Student: The target is a putative divalent-cation tolerance protein from Dinoroseobacter, with this sequence: MTEALAPETPLHLSVTCPDVETAKLLGRRALSARLVACANVLPGVSSLYWWQGTLCEDAEVLLSFKTLERHRTALAALIAQGHPYELPAITWIPVAMSDDLVAWITAETEG

The starting nanobody, numbered sequentially along its chain, is: DVQLQASGGGSVQAGGSLRLSCVASQNISIIKSLGWYRQVPGSQRERVALILFDETFYAGSVEGRFTISRDNAKNSIYLQMNNLKPEDSAVYYCRAARRKNYWGQGTQVTVSS

Tutor: However plausible they look, the structures and binding effects here are all computed, not measured.

Student: The first design swaps the binder's Phe53 to Leu and Ala97 to Gly. What do those residues touch?

Tutor: Phe53, in CDR2, rests against the target's Gly82 and His83, and Ala97, in CDR3, against its Pro18 and Tyr85. With both swaps, predicted binding is much weaker, and no reliable complex emerges. Each removes nonpolar surface, and glycine may also loosen the loop, but their effects can't be separated. The starting design remains the incumbent.

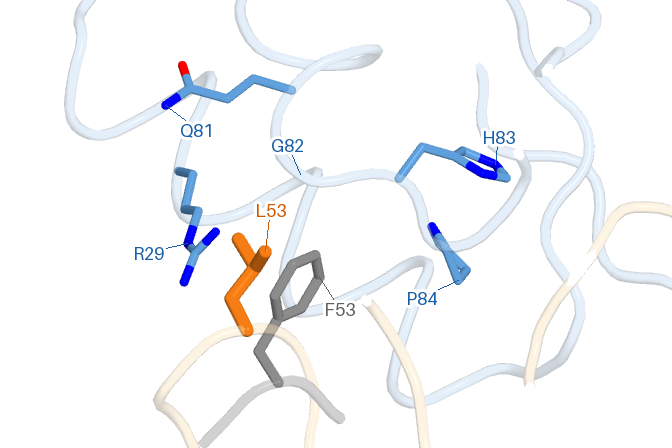
The binder's Phe53 to Leu swap, with the old side chain in gray, the new one in orange, and target residues including Gly82 and His83 in blue. The close-ups each come from a single predicted structure, whose polar contacts are dashed; the discussion ignores those that don't recur across predictions.

Student: What about Ala97 to Phe alone?

Tutor: That puts a large ring where a methyl group meets the target's Pro18 and Tyr85. It is predicted to impair binding severely, leaving the binder's placement uncertain. The space is probably too small for the ring.

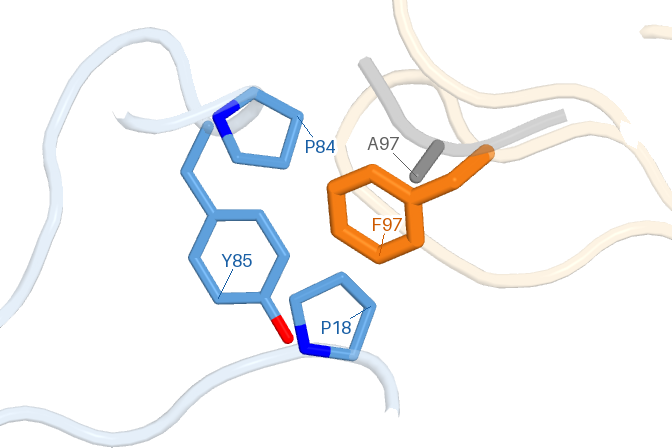
Ala97 to Phe, beside the target's Pro18, Pro84 and Tyr85.

Student: And Phe57 to Tyr, in CDR2?

Tutor: Phe57 lies against Glu21, on a target helix. Predicted binding is about the same, so the incumbent stays. Tyrosine keeps that contact, and its hydroxyl seems to add nothing useful.

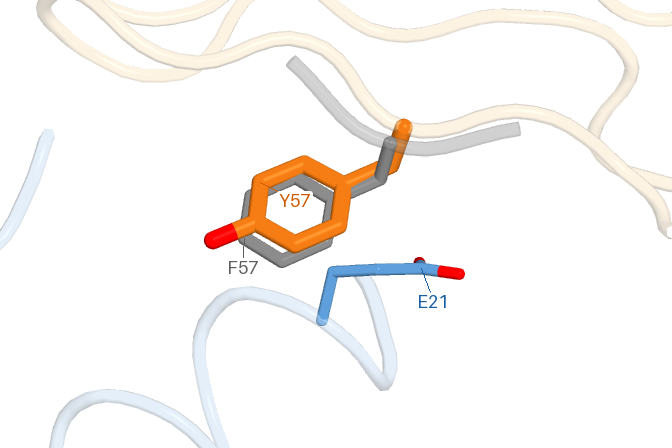
Phe57 to Tyr, beside the target's Glu21.

Student: Suppose Lys32 goes to Leu and Phe57 to Pro.

Tutor: Lys32, in CDR1, touches the target's Pro84, while Phe57 covers its Glu21. The pair makes predicted binding far weaker, with no dependable binding geometry. Proline removes the aromatic ring and may distort the backbone, though losing lysine's charge could matter too.

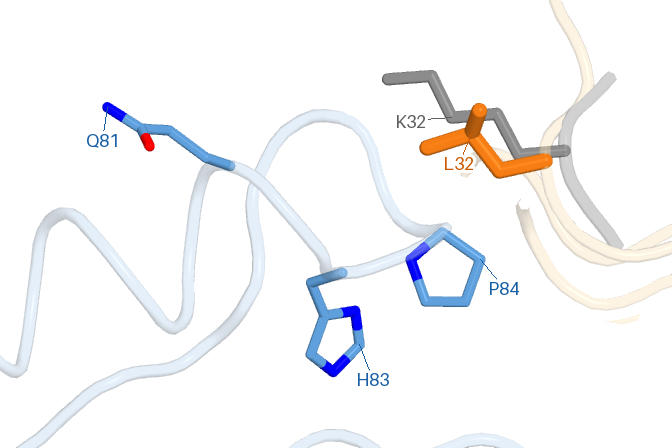
Lys32 to Leu, near the target's Gln81, His83 and Pro84.

Student: How about Ser33 to Phe with Phe57 to Trp?

Tutor: Ser33, in CDR1, also touches the target's Pro84, and Phe57 again starts against Glu21. These swaps are predicted to impair binding. Phe33 reaches the target's Pro18 and Asp19 as well as Pro84, and Trp57 adds a hydrogen bond to Glu21, but the binder's Ala97 loses contact with Pro18. The extra bulk may displace existing packing, although neither swap can be singled out.

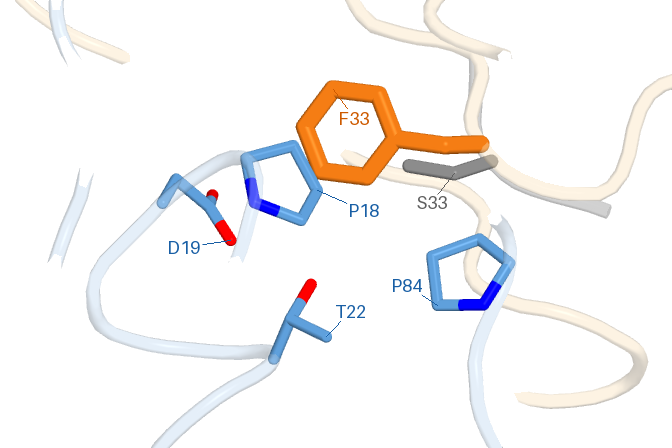
Ser33 to Phe, among the target's Pro18, Asp19, Thr22 and Pro84.

Student: What happens with Arg99 to Asn, in CDR3?

Tutor: Arg99 lies against the target's Trp51 and Glu86, forming a salt bridge with the latter. Predicted binding is essentially unchanged. Asparagine still touches both, and hydrogen-bonds to Glu86 and to the backbone of Glu86 and Leu87. The binder's Asn101 gains a backbone hydrogen bond to the target's Asp58, but Ala97 leaves the target's Tyr85, and Arg98 loses its backbone pairing with Glu86. Gains and losses apparently cancel, and the incumbent stands.

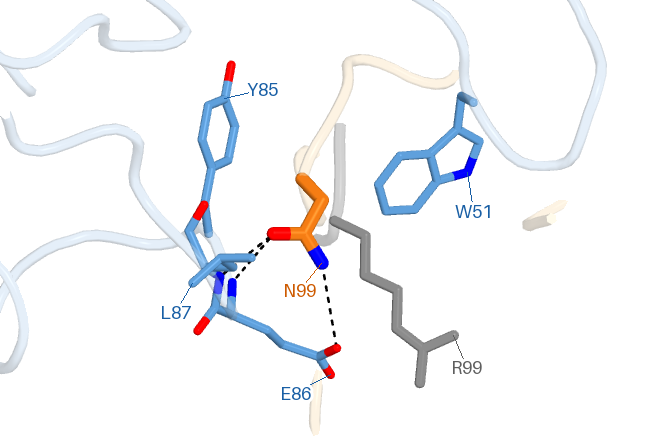
Arg99 to Asn, with the target's Trp51, Tyr85, Glu86 and Leu87.

Student: And Asn101 to Ser?

Tutor: Asn101, in CDR3, touches and hydrogen-bonds to Asp58 on a target strand. The swap leaves predicted binding about level. Serine only grazes the target's Pro18, Asp58 and Tyr85, which suggests the original hydrogen bond contributes little. The incumbent keeps its asparagine.

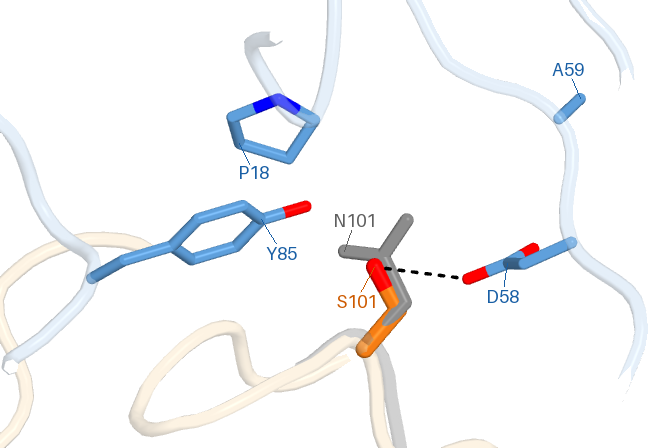
Asn101 to Ser, near the target's Pro18, Asp58, Ala59 and Tyr85.

Student: What does Arg98 to Gly do?

Tutor: Arg98, in CDR3, holds the target's Glu86 through packing, a salt bridge and a hydrogen bond between their backbones. With glycine, predicted binding is weaker. Only the backbone bond survives, so the arginine side chain probably matters, though glycine's flexibility could add to the cost.

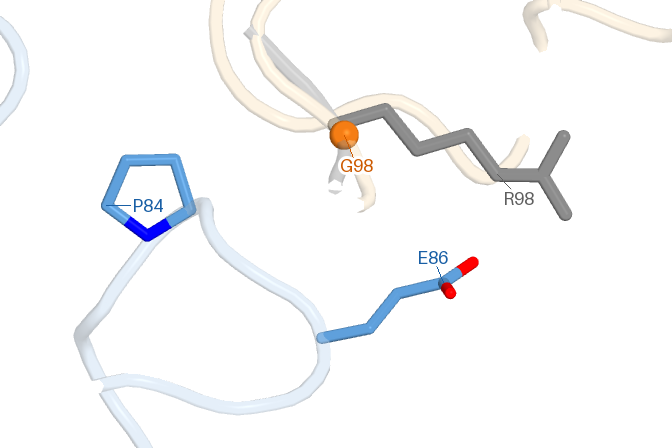
Arg98 to Gly, beside the target's Pro84 and Glu86.

Student: Back at position 101, what about Asn101 to Asp?

Tutor: The amide that bonds to the target's Asp58 becomes a carboxylate of similar size. This is predicted to impair binding sharply, and the binder finds no convincing placement. Since serine is tolerated, repulsion between the aspartates is a likelier cause than the lost hydrogen bond.

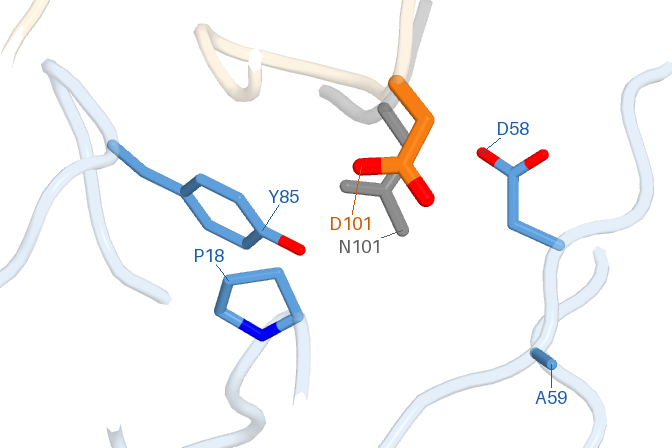
Asn101 to Asp, near the target's Pro18, Asp58, Ala59 and Tyr85.

Student: Now take Phe53 to Ser with Lys100 to Ile.

Tutor: Phe53 covers the target's Gly82 and His83, and Lys100, in CDR3, lies against its Tyr49 and Trp51. Predicted binding comes out weaker. Ile100 still touches both aromatic residues, but Ser53 makes no lasting contact. The binder's Leu52 also leaves the target's Pro84, while Lys32 gains a hydrogen bond to the backbone of the target's Gln81. Lost CDR2 packing is a plausible cause, but the lysine swap may contribute.

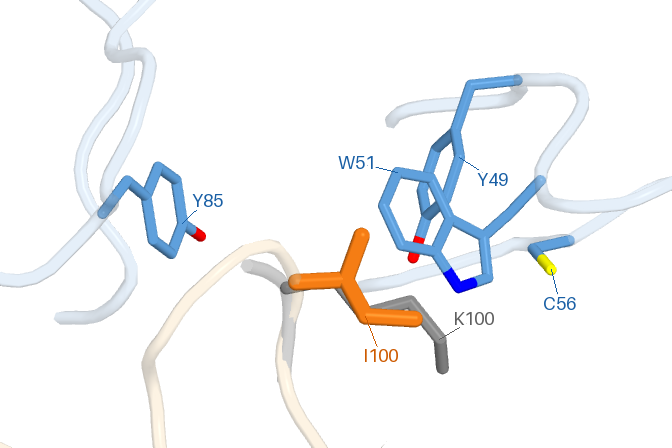
Lys100 to Ile, with the target's Tyr49, Trp51, Cys56 and Tyr85.

Student: What about Leu52 to Ala by itself?

Tutor: Leu52, in CDR2, spans Thr22 and Leu25 on the target's helix and Pro84 on its loop. Predicted binding is much weaker with alanine, and no trustworthy complex forms. A methyl group is presumably too short to fill this largely nonpolar patch.

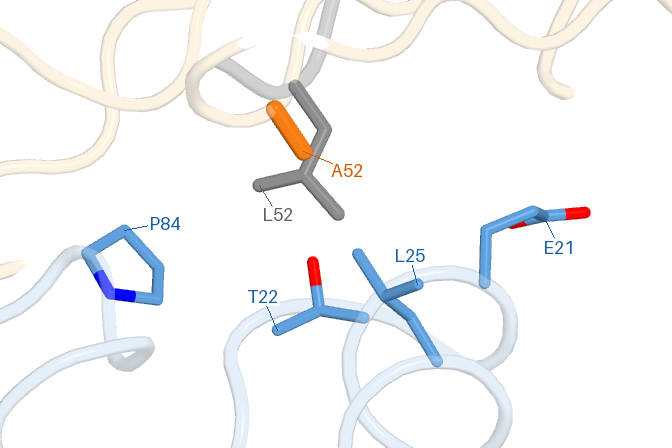
Leu52 to Ala, facing the target's Glu21, Thr22, Leu25 and Pro84.

Student: And Ala97 to Val?

Tutor: Ala97 still sits against the target's Pro18 and Tyr85. Valine is predicted to improve binding, and this design becomes the incumbent. Val97 keeps those contacts and adds the target's Pro84, while the binder's Leu52 now also touches Glu21. There seems to be room for a small branched side chain, though not for phenylalanine.

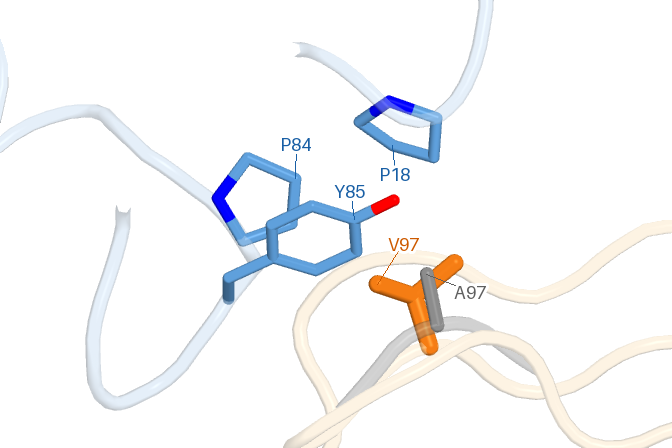
Ala97 to Val, beside the target's Pro18, Pro84 and Tyr85.

Student: With Val97 in place, what does Leu50 to Gly do?

Tutor: Leu50, in CDR2, leans on the target's Glu21. Without its side chain, predicted binding is weaker. Gly50 has no persistent contact, the binder's Leu52 slips off Glu21, and its Arg95 loses a hydrogen bond to the backbone of the target's Pro18. The binder's Arg99 regains a salt bridge to Glu86, apparently without compensating. Leucine probably supports its neighbors as well as touching the target.

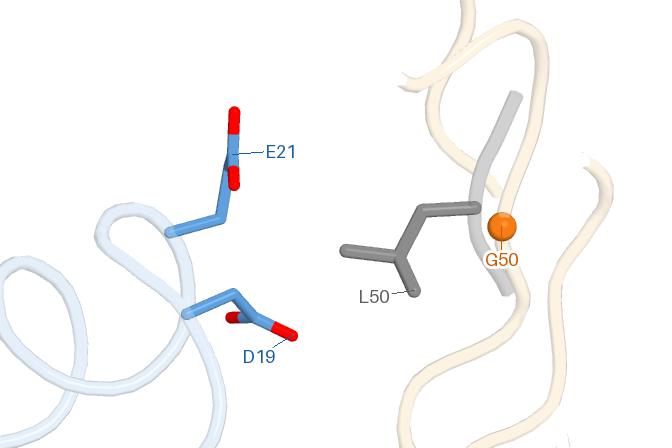
Leu50 to Gly, near the target's Asp19 and Glu21.

Student: How about Leu52 to Lys together with Val97 to Ile?

Tutor: Leu52 touches the target's Glu21, Thr22, Leu25 and Pro84, and Val97 its Pro18, Pro84 and Tyr85. The combination is predicted to impair binding greatly, with no well-defined complex. Lysine may bury a charge in a nonpolar patch, or isoleucine may overfill its space, or both.

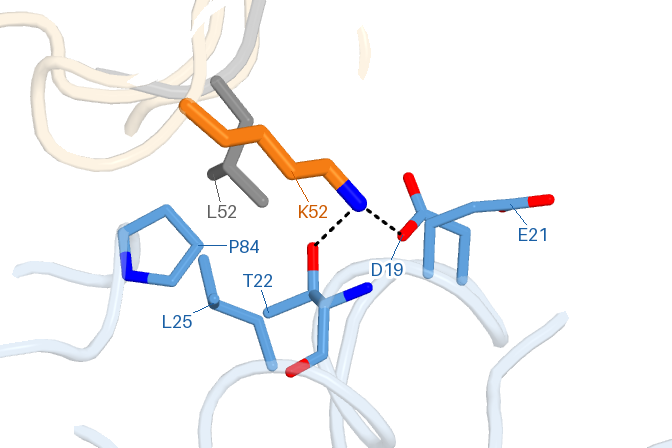
Leu52 to Lys, among the target's Asp19, Glu21, Thr22, Leu25 and Pro84.

Student: What about Arg99 to Trp?

Tutor: In the incumbent, Arg99 touches the target's Trp51 and Glu86, without the salt bridge. Predicted binding is stronger with tryptophan, so it joins Val97 in a new incumbent. Trp99 keeps both contacts and extends to the target's Leu87, although the binder's Leu52 loses Glu21. The broad ring likely covers this partly nonpolar surface better. As the asparagine result also suggests, positive charge is dispensable here.

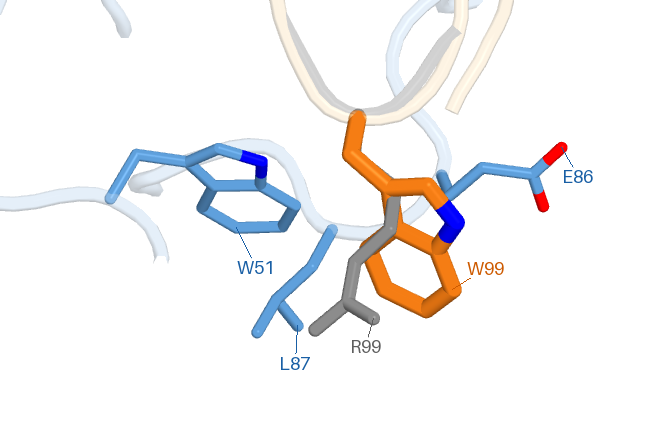
Arg99 to Trp, with the target's Trp51, Glu86 and Leu87.

Student: And Phe53 to Asn with Asn101 to Tyr?

Tutor: Phe53 rests on the target's Gly82 and His83, and Asn101 now simply touches its Asp58. Predicted binding hardly changes, so neither swap is kept. Asn53 hydrogen-bonds to the backbone of Gly82. Tyr101 touches the target's Pro18, Asp58 and Ala59 and bonds to the Ala59 backbone, while the binder's Lys32 gains bonds to the target's backbone at Gln81 and His83. These gains may offset the lost ring at 53, but each swap's share is unknown.

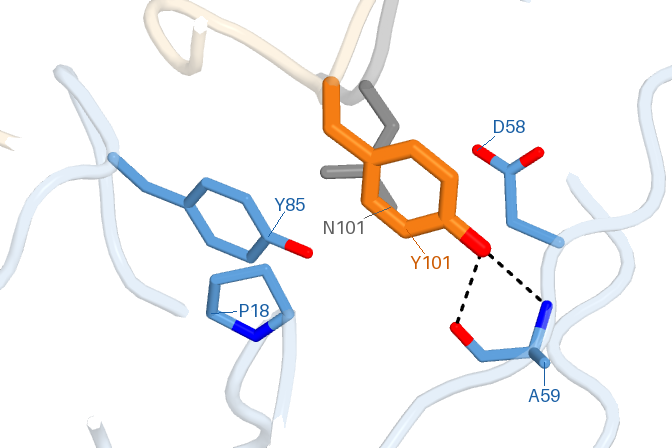
Asn101 to Tyr, near the target's Pro18, Asp58, Ala59 and Tyr85.

Student: What about Leu52 to Ile with Asn101 to Gln?

Tutor: Leu52 currently touches the target's Thr22, Leu25 and Pro84, and Asn101 its Asp58. Together the swaps are predicted to improve binding, and both enter the incumbent. Ile52 keeps Thr22 and Leu25 but trades Pro84 for Glu21. Gln101 keeps Asp58, reaches the target's Pro18 and hydrogen-bonds to the backbone of its Ala59. The binder's Leu50 also picks up the target's Asp19. A better fit on the helix or the longer amide's reach could explain the gain, and neither swap is tested alone.

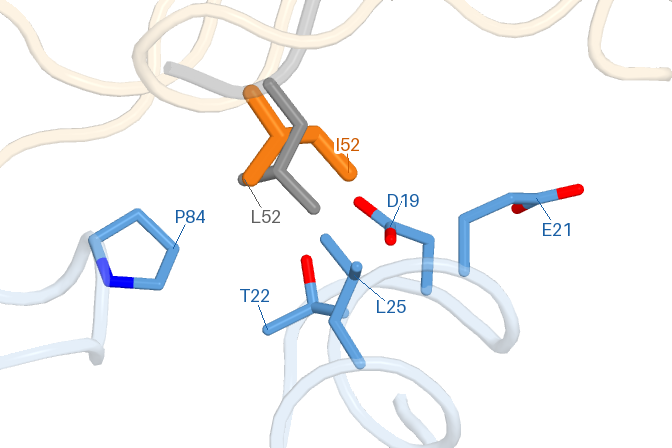
Leu52 to Ile, among the target's Asp19, Glu21, Thr22, Leu25 and Pro84.

Student: Which design is best overall?

Tutor: The one combining Leu52 to Ile, Ala97 to Val, Arg99 to Trp and Asn101 to Gln. Its predicted binding is much stronger than the starting design's, and its interface is modelled with confidence.

Its sequence is: DVQLQASGGGSVQAGGSLRLSCVASQNISIIKSLGWYRQVPGSQRERVALIIFDETFYAGSVEGRFTISRDNAKNSIYLQMNNLKPEDSAVYYCRAVRWKQYWGQGTQVTVSS

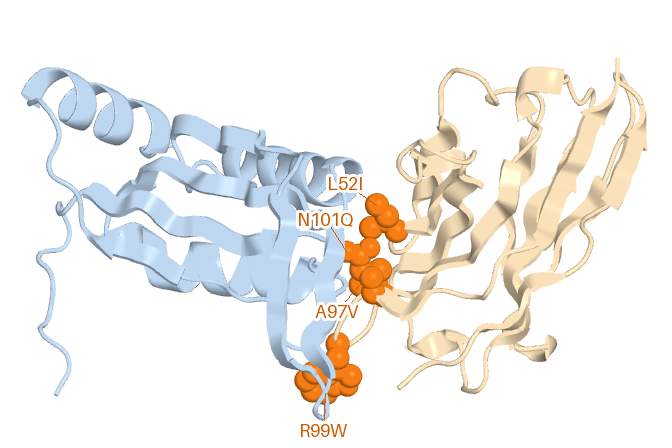
The whole final complex, with the target in pale blue, the binder in pale orange, and side chains that differ from the start as orange spheres.

Student: So what does this target want from a binder?

Tutor: The predictions favor well-fitted nonpolar side chains alongside positive charges that meet the target's acidic residues. In CDR2, that means leucine at 50 and isoleucine or leucine at 52, against the target helix bearing Glu21, Thr22 and Leu25. Phenylalanine or tyrosine suits 57. Phenylalanine is a reasonable choice at 53, though it is never swapped alone.

In CDR3, they favor valine at 97 against the target's Pro18, Pro84 and Tyr85, arginine at 98 for its Glu86, and tryptophan at 99 across its Trp51 and Leu87. Position 101 accepts several uncharged side chains, with glutamine in the best design. The binder's Arg47 and Arg95 form salt bridges with the target's Glu21 and Asp19, respectively, but their importance is untested.

The predictions argue against stripping the side chains from binder positions 50, 52 or 98, forcing phenylalanine into 97, or placing a negative charge at 101, next to the target's Asp58.